Student: Which surface of the target does this nanobody cover? The target is the (S)-ureidoglycine aminohydrolase cupin domain-containing protein from Actinomycetes, and these are the two starting sequences, each numbered straight along its chain.
Target: MVGDKAVGEVHWVRTTAADEGKTLFIGLWRSDEQTFPYPFNQDETIHVLEGELLVEYPSGEKVTFVAGDIASFTKGTTTTWTVVKPFKKLFVISD
Starting nanobody: EVQLVESGGGLVQAGGSLRLSCVASGIKLRFFPLAWYRQPPGNERDWVATIAGDIILYADSVKGRFTVSRDNAKNTLYLQMNSLEPEDTATYYCWDYYTPIWGQGTLVTVSS

A model of the two together, with the target as the first chain:
Amino acid sequence: MVGDKAVGEVHWVRTTAADEGKTLFIGLWRSDEQTFPYPFNQDETIHVLEGELLVEYPSGEKVTFVAGDIASFTKGTTTTWTVVKPFKKLFVISD
Amino acid sequence: EVQLVESGGGLVQAGGSLRLSCVASGIKLRFFPLAWYRQPPGNERDWVATIAGDIILYADSVKGRFTVSRDNAKNTLYLQMNSLEPEDTATYYCWDYYTPIWGQGTLVTVSS
Repeated sequence: MVGDKAVGEVHWVRTTAADEGKTLFIGLWRSDEQTFPYPFNQDETIHVLEGELLVEYPSGEKVTFVAGDIASFTKGTTTTWTVVKPFKKLFVISD
Repeated sequence: EVQLVESGGGLVQAGGSLRLSCVASGIKLRFFPLAWYRQPPGNERDWVATIAGDIILYADSVKGRFTVSRDNAKNTLYLQMNSLEPEDTATYYCWDYYTPIWGQGTLVTVSS
């Protein structure tokens, strides 16, 4: 059975993994409209390039990010992401 | 290239148990969030559970019945499903947040 078509895409710019848990991942990521839980097991900083993203935080706070915005998320934060308009980000994930 | 291969599906009576596996290649699961989704026949995919490091999240419909775990040495994600109900009938997929890709899926059928 062949799997389903992907709803998004990643292009890796840098993938560095160290033996002692130090990592650095940099890439471009895009997604069509969808809603999904987004837990951060590593710090992540994003620069929104296209589209619109609604992020709900554990407090219930909702924040909308659009092209041009820069945001950073702390390891351990559990959010829900809703991609409102086809979305693209540059992301940096580090520990 | 990243690949995810699900297995362990089958036919089971209501109240029974199954353990699903998702073997990953091309990516180290210990660094990235992974999820189980399911697609009931004729319906859209529904989120089931997510594991990200020490963070584990479950959909309300499966809490207390399903358990997610990961074996980093085998690069494998597991879903232990207990107290299965006919409403759990679906094709189950693992999903990698960052790639993002879907596996081929494994069919679970729960008979009443």

Tutor: It covers a mostly greasy face built from strands. The target's F36, P37, Y38 and P39 form a ridge of rings and prolines, and W12, F25, W29, F91 and I93 add more nonpolar surface. Polar or charged groups sit among them: D4, E9, N41, E44 and K89. On the binder, F31 and F32 in CDR1 meet T23, F25 and W12. T50, A52, I55 and L57 in CDR2 gather around P39. In CDR3, Y97 lies along the ridge, Y98 reaches W12, Y38, E44, F91 and I93, and P100 meets G8 and E9. Framework R45 forms a salt bridge with D4, and W47 touches P37.

Student: How far can the outcomes be trusted?

Tutor: Structures and binding outcomes alike are computed from models of the target and binder together, and none is measured. Each step is compared with the parent, the best predicted design so far, and only a better predicted binder replaces it.

Student: Step one pairs R30S with I55L. What do the old residues do?

Tutor: R30, in CDR1, only grazes the target's A18 and N41. I55, in CDR2, lies against P39 and G76. Together the substitutions are computed to be highly unfavorable, so the parent stays. The model no longer places the binder with any certainty, so no new contacts can be read. Leucine is as greasy as isoleucine, and the old contacts don't explain so large a drop.

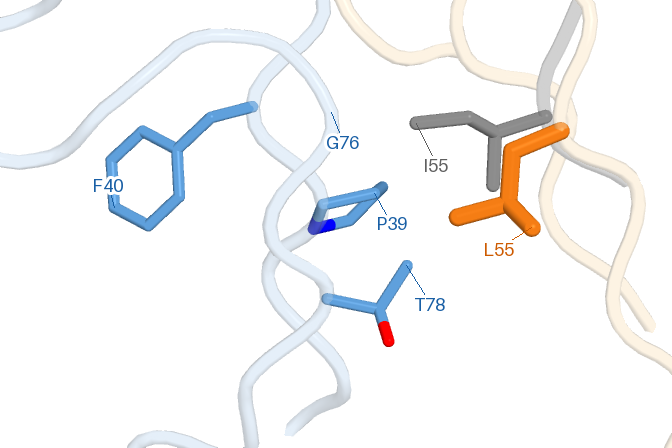
Close-up of I55L, laid onto the earlier design's pose, near target residues P39, F40, G76 and T78; the old side chain is gray, the new one orange and the target blue. Throughout, dashed lines are the polar contacts of just the one model drawn; the text follows the consensus of the predictions, so the two can differ.

Student: Next come F32I and P100I. F32 sits against the target's W12 and F25, and P100 against G8 and E9. What happens?

Tutor: The pair is a far poorer predicted binder, and the parent is kept. Again the modelled placement is too uncertain to show new contacts. One possible reason is that isoleucine lacks the flat ring that F32 offers to two aromatic neighbors, but P100I changes at the same time.

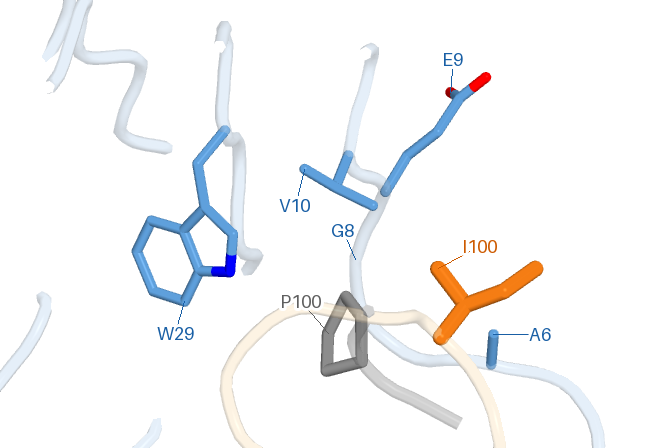
Close-up of P100I, laid onto the earlier design's pose, near target residues A6, G8, E9, V10 and W29.

Student: What about R30Y with Y98W?

Tutor: R30 has only its slight touch on A18 and N41. Y98 does much more: it rests against W12, Y38, E44, F91 and I93, and hydrogen-bonds to Y38 and E44. This step is computed to be very unfavorable, and the parent doesn't change. No reliable new interface emerges. Tryptophan is bulkier and lacks tyrosine's hydroxyl, which may matter in so crowded a spot.

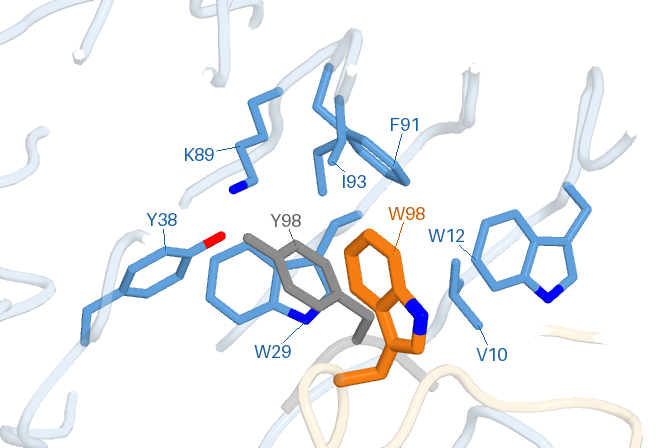
Close-up of Y98W near target residues V10, W12, W29, Y38, K89, F91 and I93.

Student: Then F31T and L57R. Where do those residues sit?

Tutor: F31 lies against T23 and F25 in CDR1, and its backbone hydrogen-bonds to N41. L57 touches P39 from CDR2. With both replaced, the design is a far poorer predicted binder and is dropped. Its pose can't be trusted, so the new side chains have no readable contacts. Both substitutions put polar groups where greasy ones met nonpolar surface, a likely but unseparated cause.

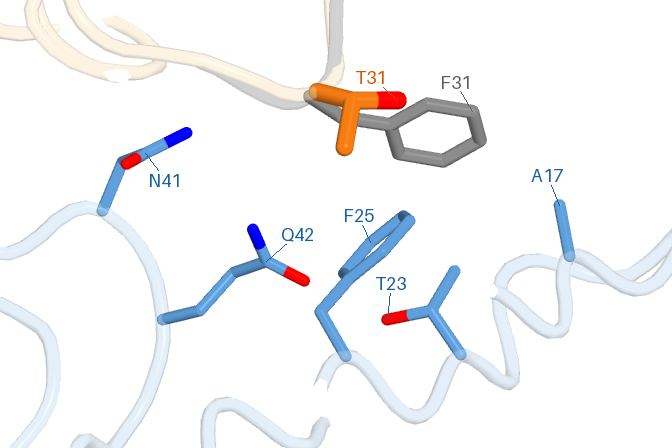
Close-up of F31T, laid onto the earlier design's pose, near target residues A17, T23, F25, N41 and Q42.

Student: Suppose F31 becomes glycine instead, F31G, alongside T50L. T50 touches P39.

Tutor: That too is computed to be strongly unfavorable, and the parent stands. The binder has no dependable position in the model. Glycine has no side chain to cover T23 and F25, which probably hurts, though T50L may contribute.

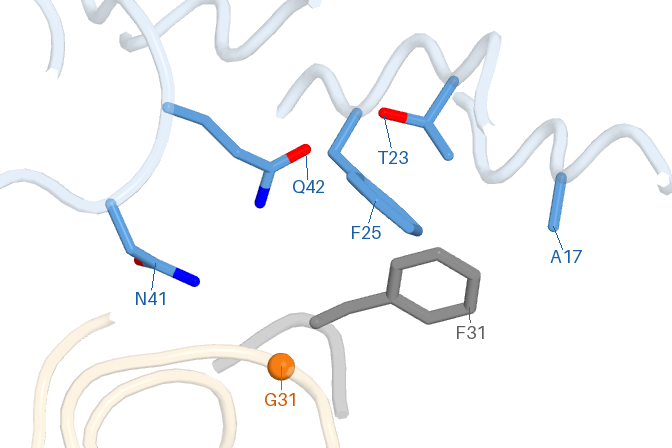
Close-up of F31G, laid onto the earlier design's pose, near target residues A17, T23, F25, N41 and Q42.

Student: And a larger ring at the same place, F31W, together with I55L?

Tutor: The old contacts are the same: F31 on T23 and F25, I55 on P39 and G76. The outcome is a far poorer predicted binder, so the parent remains. No new contact can be read with confidence. Tryptophan keeps the aromatic character but is larger, so size may matter at 31. I55L is present here as in the first step, and the two effects can't be separated.

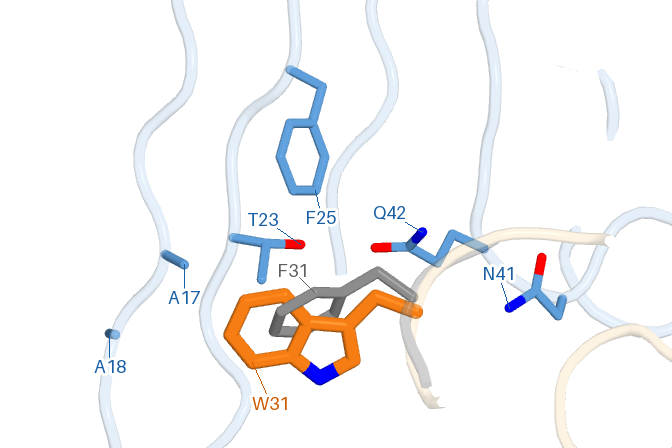
Close-up of F31W, laid onto the earlier design's pose, near target residues A17, A18, T23, F25, N41 and Q42.

Student: Now I55F and T99W. Does T99 do much?

Tutor: Little: T99, in CDR3, just brushes V10, while I55 holds its place against P39 and G76. The pair is computed to be far less favorable than the parent, which is kept. The modelled pose is not reliable. Both new side chains are much bulkier than the old ones, so crowding is a plausible reason.

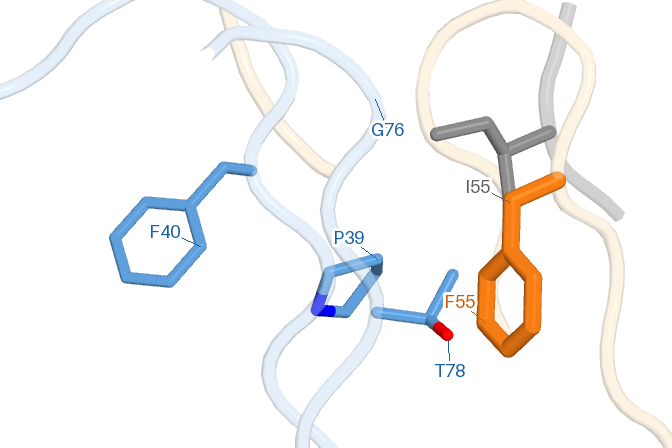
Close-up of I55F near target residues P39, F40, G76 and T78.

Student: The next step is W95V with Y98H. What is at stake?

Tutor: W95, in CDR3, makes only a faint contact with Q34. Y98 has the broad contacts described earlier, with hydrogen bonds to Y38 and E44. This double substitution is a better predicted binder, and it becomes the new parent, carrying V95 and H98. V95 has no steady contact with the target. H98 still meets W12, F91 and I93 and hydrogen-bonds to Y38, but the E44 bond is gone, and Y97 no longer touches P39. Fewer contacts don't explain a gain, and neither substitution can be credited alone.

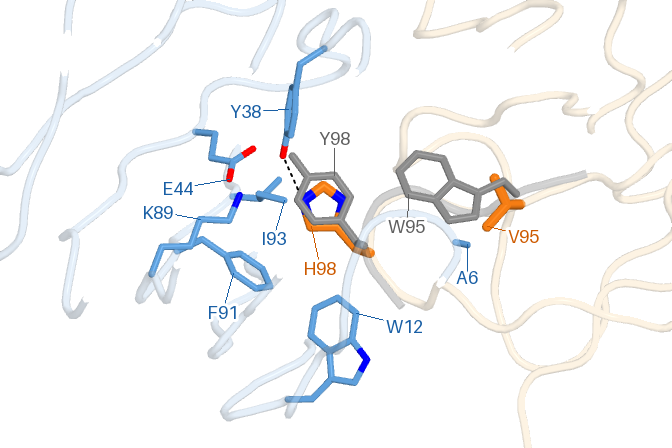
Close-up of Y98H and W95V near target residues A6, W12, Y38, E44, K89, F91 and I93.

Student: On that parent, try F32L and A52D. F32 meets W12 and F25; A52 meets P39 and N41.

Tutor: They are computed to be very unfavorable together, so the parent keeps F32 and A52. The interface can't be modelled with confidence. Leucine again removes the ring, and aspartate brings a charge up to a proline, so either could be responsible.

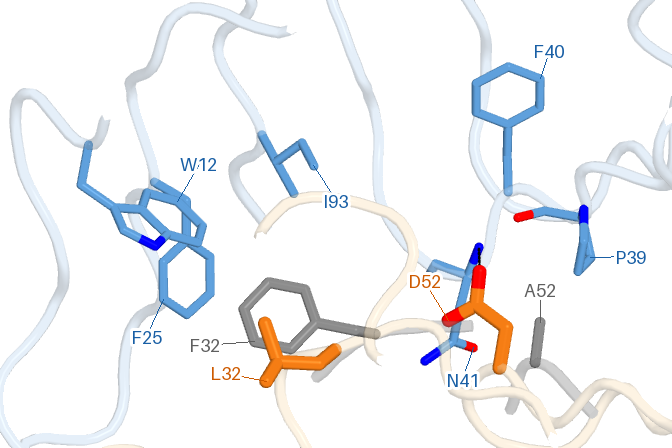
Close-up of A52D and F32L near target residues W12, F25, P39, F40, N41 and I93.

Student: What if the ring is retained, as in F32Y, with V95T beside it?

Tutor: V95 has no steady target contact to lose, and F32 is still on W12 and F25. Even so, the result is a far poorer predicted binder, and the parent is unchanged. No trustworthy new contacts appear. Tyrosine adds a polar hydroxyl to a greasy site, which may be the trouble, though V95T could share the blame.

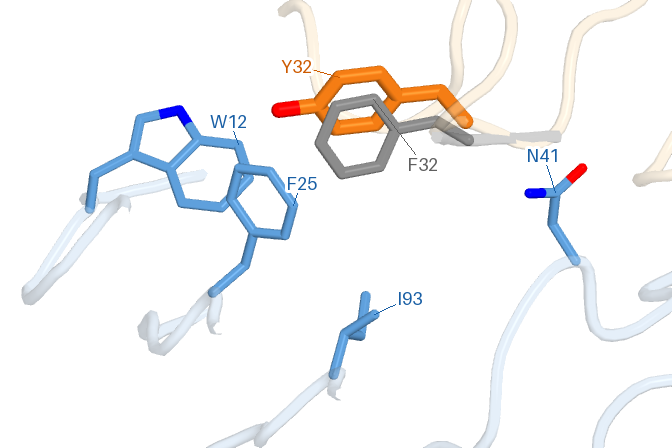
Close-up of F32Y, laid onto the earlier design's pose, near target residues W12, F25, N41 and I93.

Student: L57F and Y97G come next. What do L57 and Y97 touch in this parent?

Tutor: L57 rests on P39 and T78. Y97 covers V7, F36, P37 and Y38, and its side chain hydrogen-bonds to the backbone of P37. The substitutions are computed to be strongly unfavorable, and neither is kept. The model finds no secure placement. Y97G strips away a large aromatic side chain, a likely loss, although L57F is not tested separately.

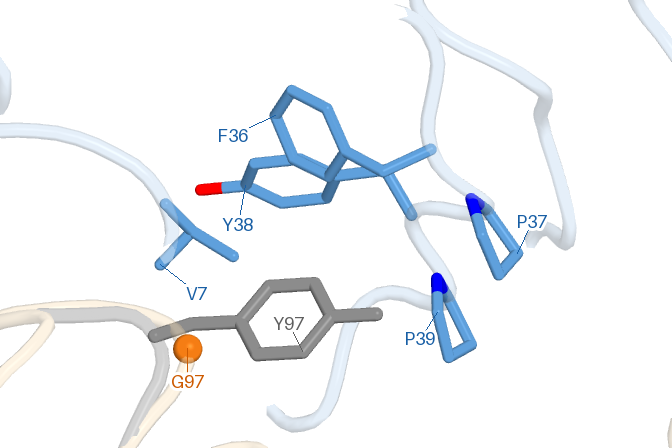
Close-up of Y97G, laid onto the earlier design's pose, near target residues V7, F36, P37, Y38 and P39.

Student: How does T50I with A52E fare? Both old residues are beside P39, and A52 also meets N41.

Tutor: It is a far poorer predicted binder, so the parent stays in place, and its new contacts can't be read. Glutamate is larger than alanine and charged, which suits a proline surface poorly. That fits the earlier step with A52D, but each has a second substitution.

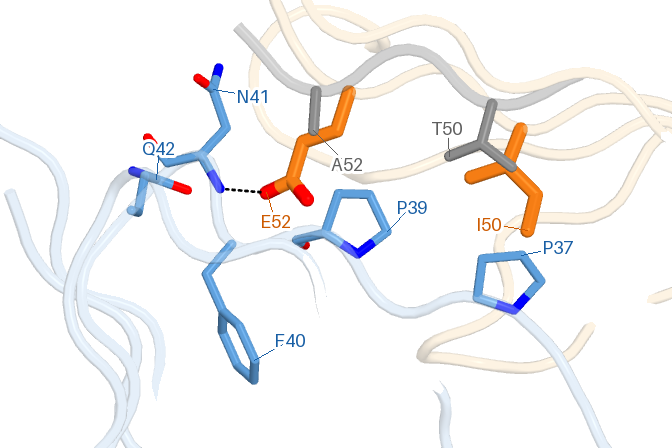
Close-up of A52E and T50I near target residues P37, P39, F40, N41 and Q42.

Student: Y97L and T99S, then. T99 only skims V10 and W12, and Y97 has its ridge contacts.

Tutor: This pair is computed to be unfavorable, though less drastically than many others, and the parent is retained. Here the pose is readable. L97 keeps only a backbone hydrogen bond to W29, S99 skims the same two residues as before, and H98 gains contact with Y38. Leucine has neither tyrosine's ring nor its hydroxyl, which probably accounts for the lost contacts on the ridge.

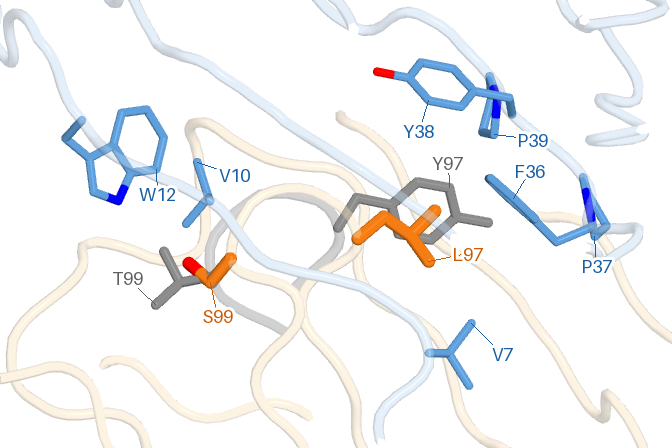
Close-up of Y97L and T99S near target residues V7, V10, W12, F36, P37, Y38 and P39.

Student: Would a longer, flexible side chain do, as in Y97M, with I55V?

Tutor: Y97 has the same ridge contacts to lose, and I55 those with P39 and G76. The combination is a far poorer predicted binder and is set aside. Nothing certain can be said of its contacts. Methionine, like leucine, lacks the ring and hydroxyl; I55V may also matter.

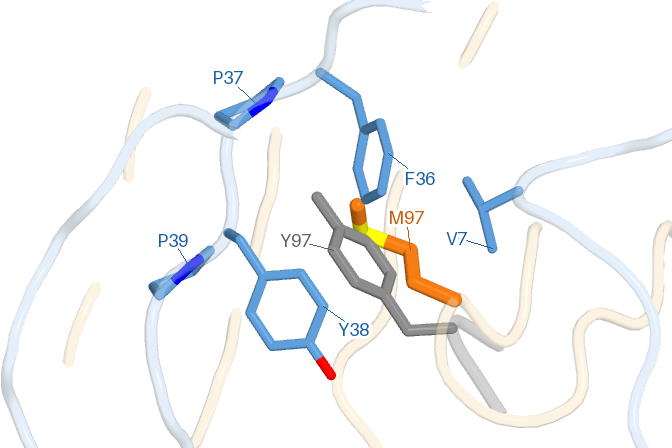
Close-up of Y97M, laid onto the earlier design's pose, near target residues V7, F36, P37, Y38 and P39.

Student: Now K28D and H98Y. That returns tyrosine to 98 while V95 stays.

Tutor: K28, in CDR1, forms a salt bridge with D19, and H98 meets W12, F91 and I93 and hydrogen-bonds to Y38. The step is computed to be favorable, so D28 and Y98 enter the new parent. D28 has no steady target contact. Y98 now touches V10, W12 and W29, with a backbone-to-backbone hydrogen bond to V10, and Y97 gains one to G8. Some contacts vanish: P33 and G53 with N41, and P100 with G8. Tyrosine's larger ring may help, but the step doesn't isolate it from K28D.

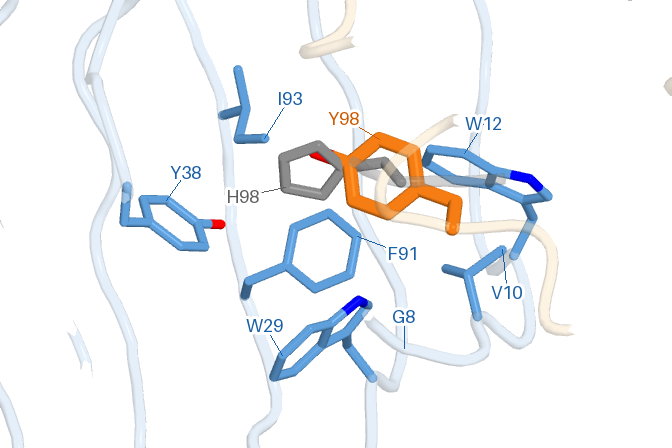
Close-up of H98Y near target residues G8, V10, W12, W29, Y38, F91 and I93.

Student: What of I56T and T99S? I56 has no steady contact, and T99 only skims A6 and G8.

Tutor: The pair is a better predicted binder, and T56 and S99 join the parent. Their own contacts don't change: T56 has none that is steady, and S99 skims the same two residues. P33 now touches P39. That small shift doesn't clearly explain the gain, which can't be divided between the two.

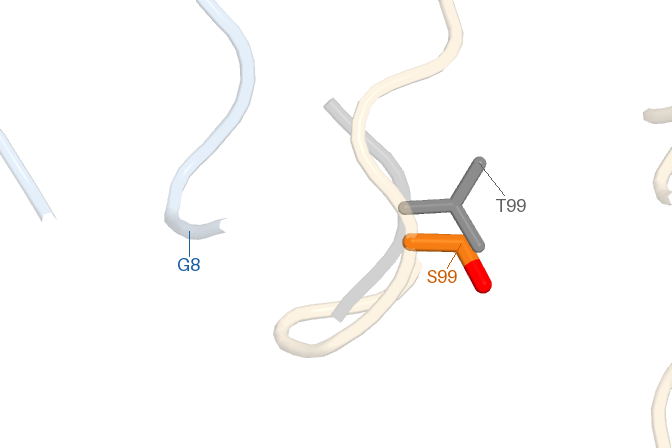
Close-up of T99S near target residue G8.

Student: Next, T50V with P100R. T50 is on P39 and P100 on E9.

Tutor: This is computed to be unfavorable, and the parent keeps T50 and P100. V50 still touches P39, and R100 still touches E9, without a recorded salt bridge despite the opposite charges. Y98 regains W12, but F31 loses its backbone hydrogen bond to N41, F32 its contact with I93, and P33 its contact with P39. The weakened CDR1 contacts may explain the result, but not which substitution causes it.

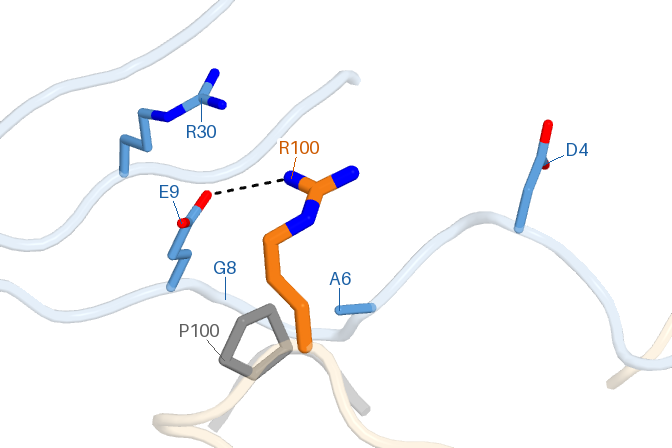
Close-up of P100R near target residues D4, A6, G8, E9 and R30.

Student: Which design is the best overall?

Tutor: The parent from the I56T and T99S step. It is a far better predicted binder than the start, with a confidently modelled interface.
Final nanobody: EVQLVESGGGLVQAGGSLRLSCVASGIDLRFFPLAWYRQPPGNERDWVATIAGDITLYADSVKGRFTVSRDNAKNTLYLQMNSLEPEDTATYYCVDYYSPIWGQGTLVTVSS
It differs from the start at four positions: D28, T56, V95 and S99. Residue 98 is tyrosine again, as at the outset.

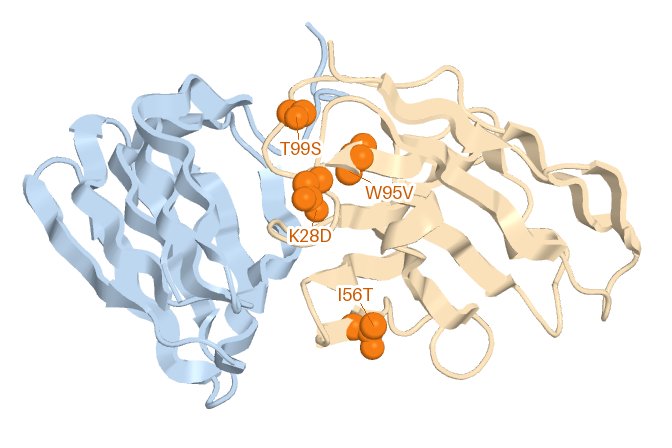
The whole final complex, with the target pale blue, the binder pale orange and the side chains that differ from the start as orange spheres.

Student: So what does this target want from a binder?

Tutor: The predictions favor aromatic side chains at four positions. F31 covers T23 and F25, and threonine, glycine and tryptophan all do far worse there. F32 serves W12, F25 and I93, and isoleucine, leucine and tyrosine all fail there. Y97 spans V7 and the F36 to Y38 ridge and bonds to the backbone of P37; glycine, leucine and methionine are all poorer. Y98 reaches V10, W29, F91 and I93 and bonds to Y38 and K89. Histidine is tolerated there, while tryptophan is in a far poorer design.

Around P39, the predictions favor small or modest side chains: T50, A52, I55 and L57. Acidic residues at 52, arginine or phenylalanine at 57, and every replacement tried at 55 appear only in poorer designs. P100 beside E9 also does best unchanged. Nearly all these substitutions come in pairs, so each lesson is a leaning, not a proof.

The gains come with substitutions at 28, 56, 95 and 99, which have little or no direct contact in the final model. The predictions therefore favor keeping the greasy, aromatic core and varying the positions around it, while avoiding charge against the prolines and the loss of rings from CDR1 and CDR3.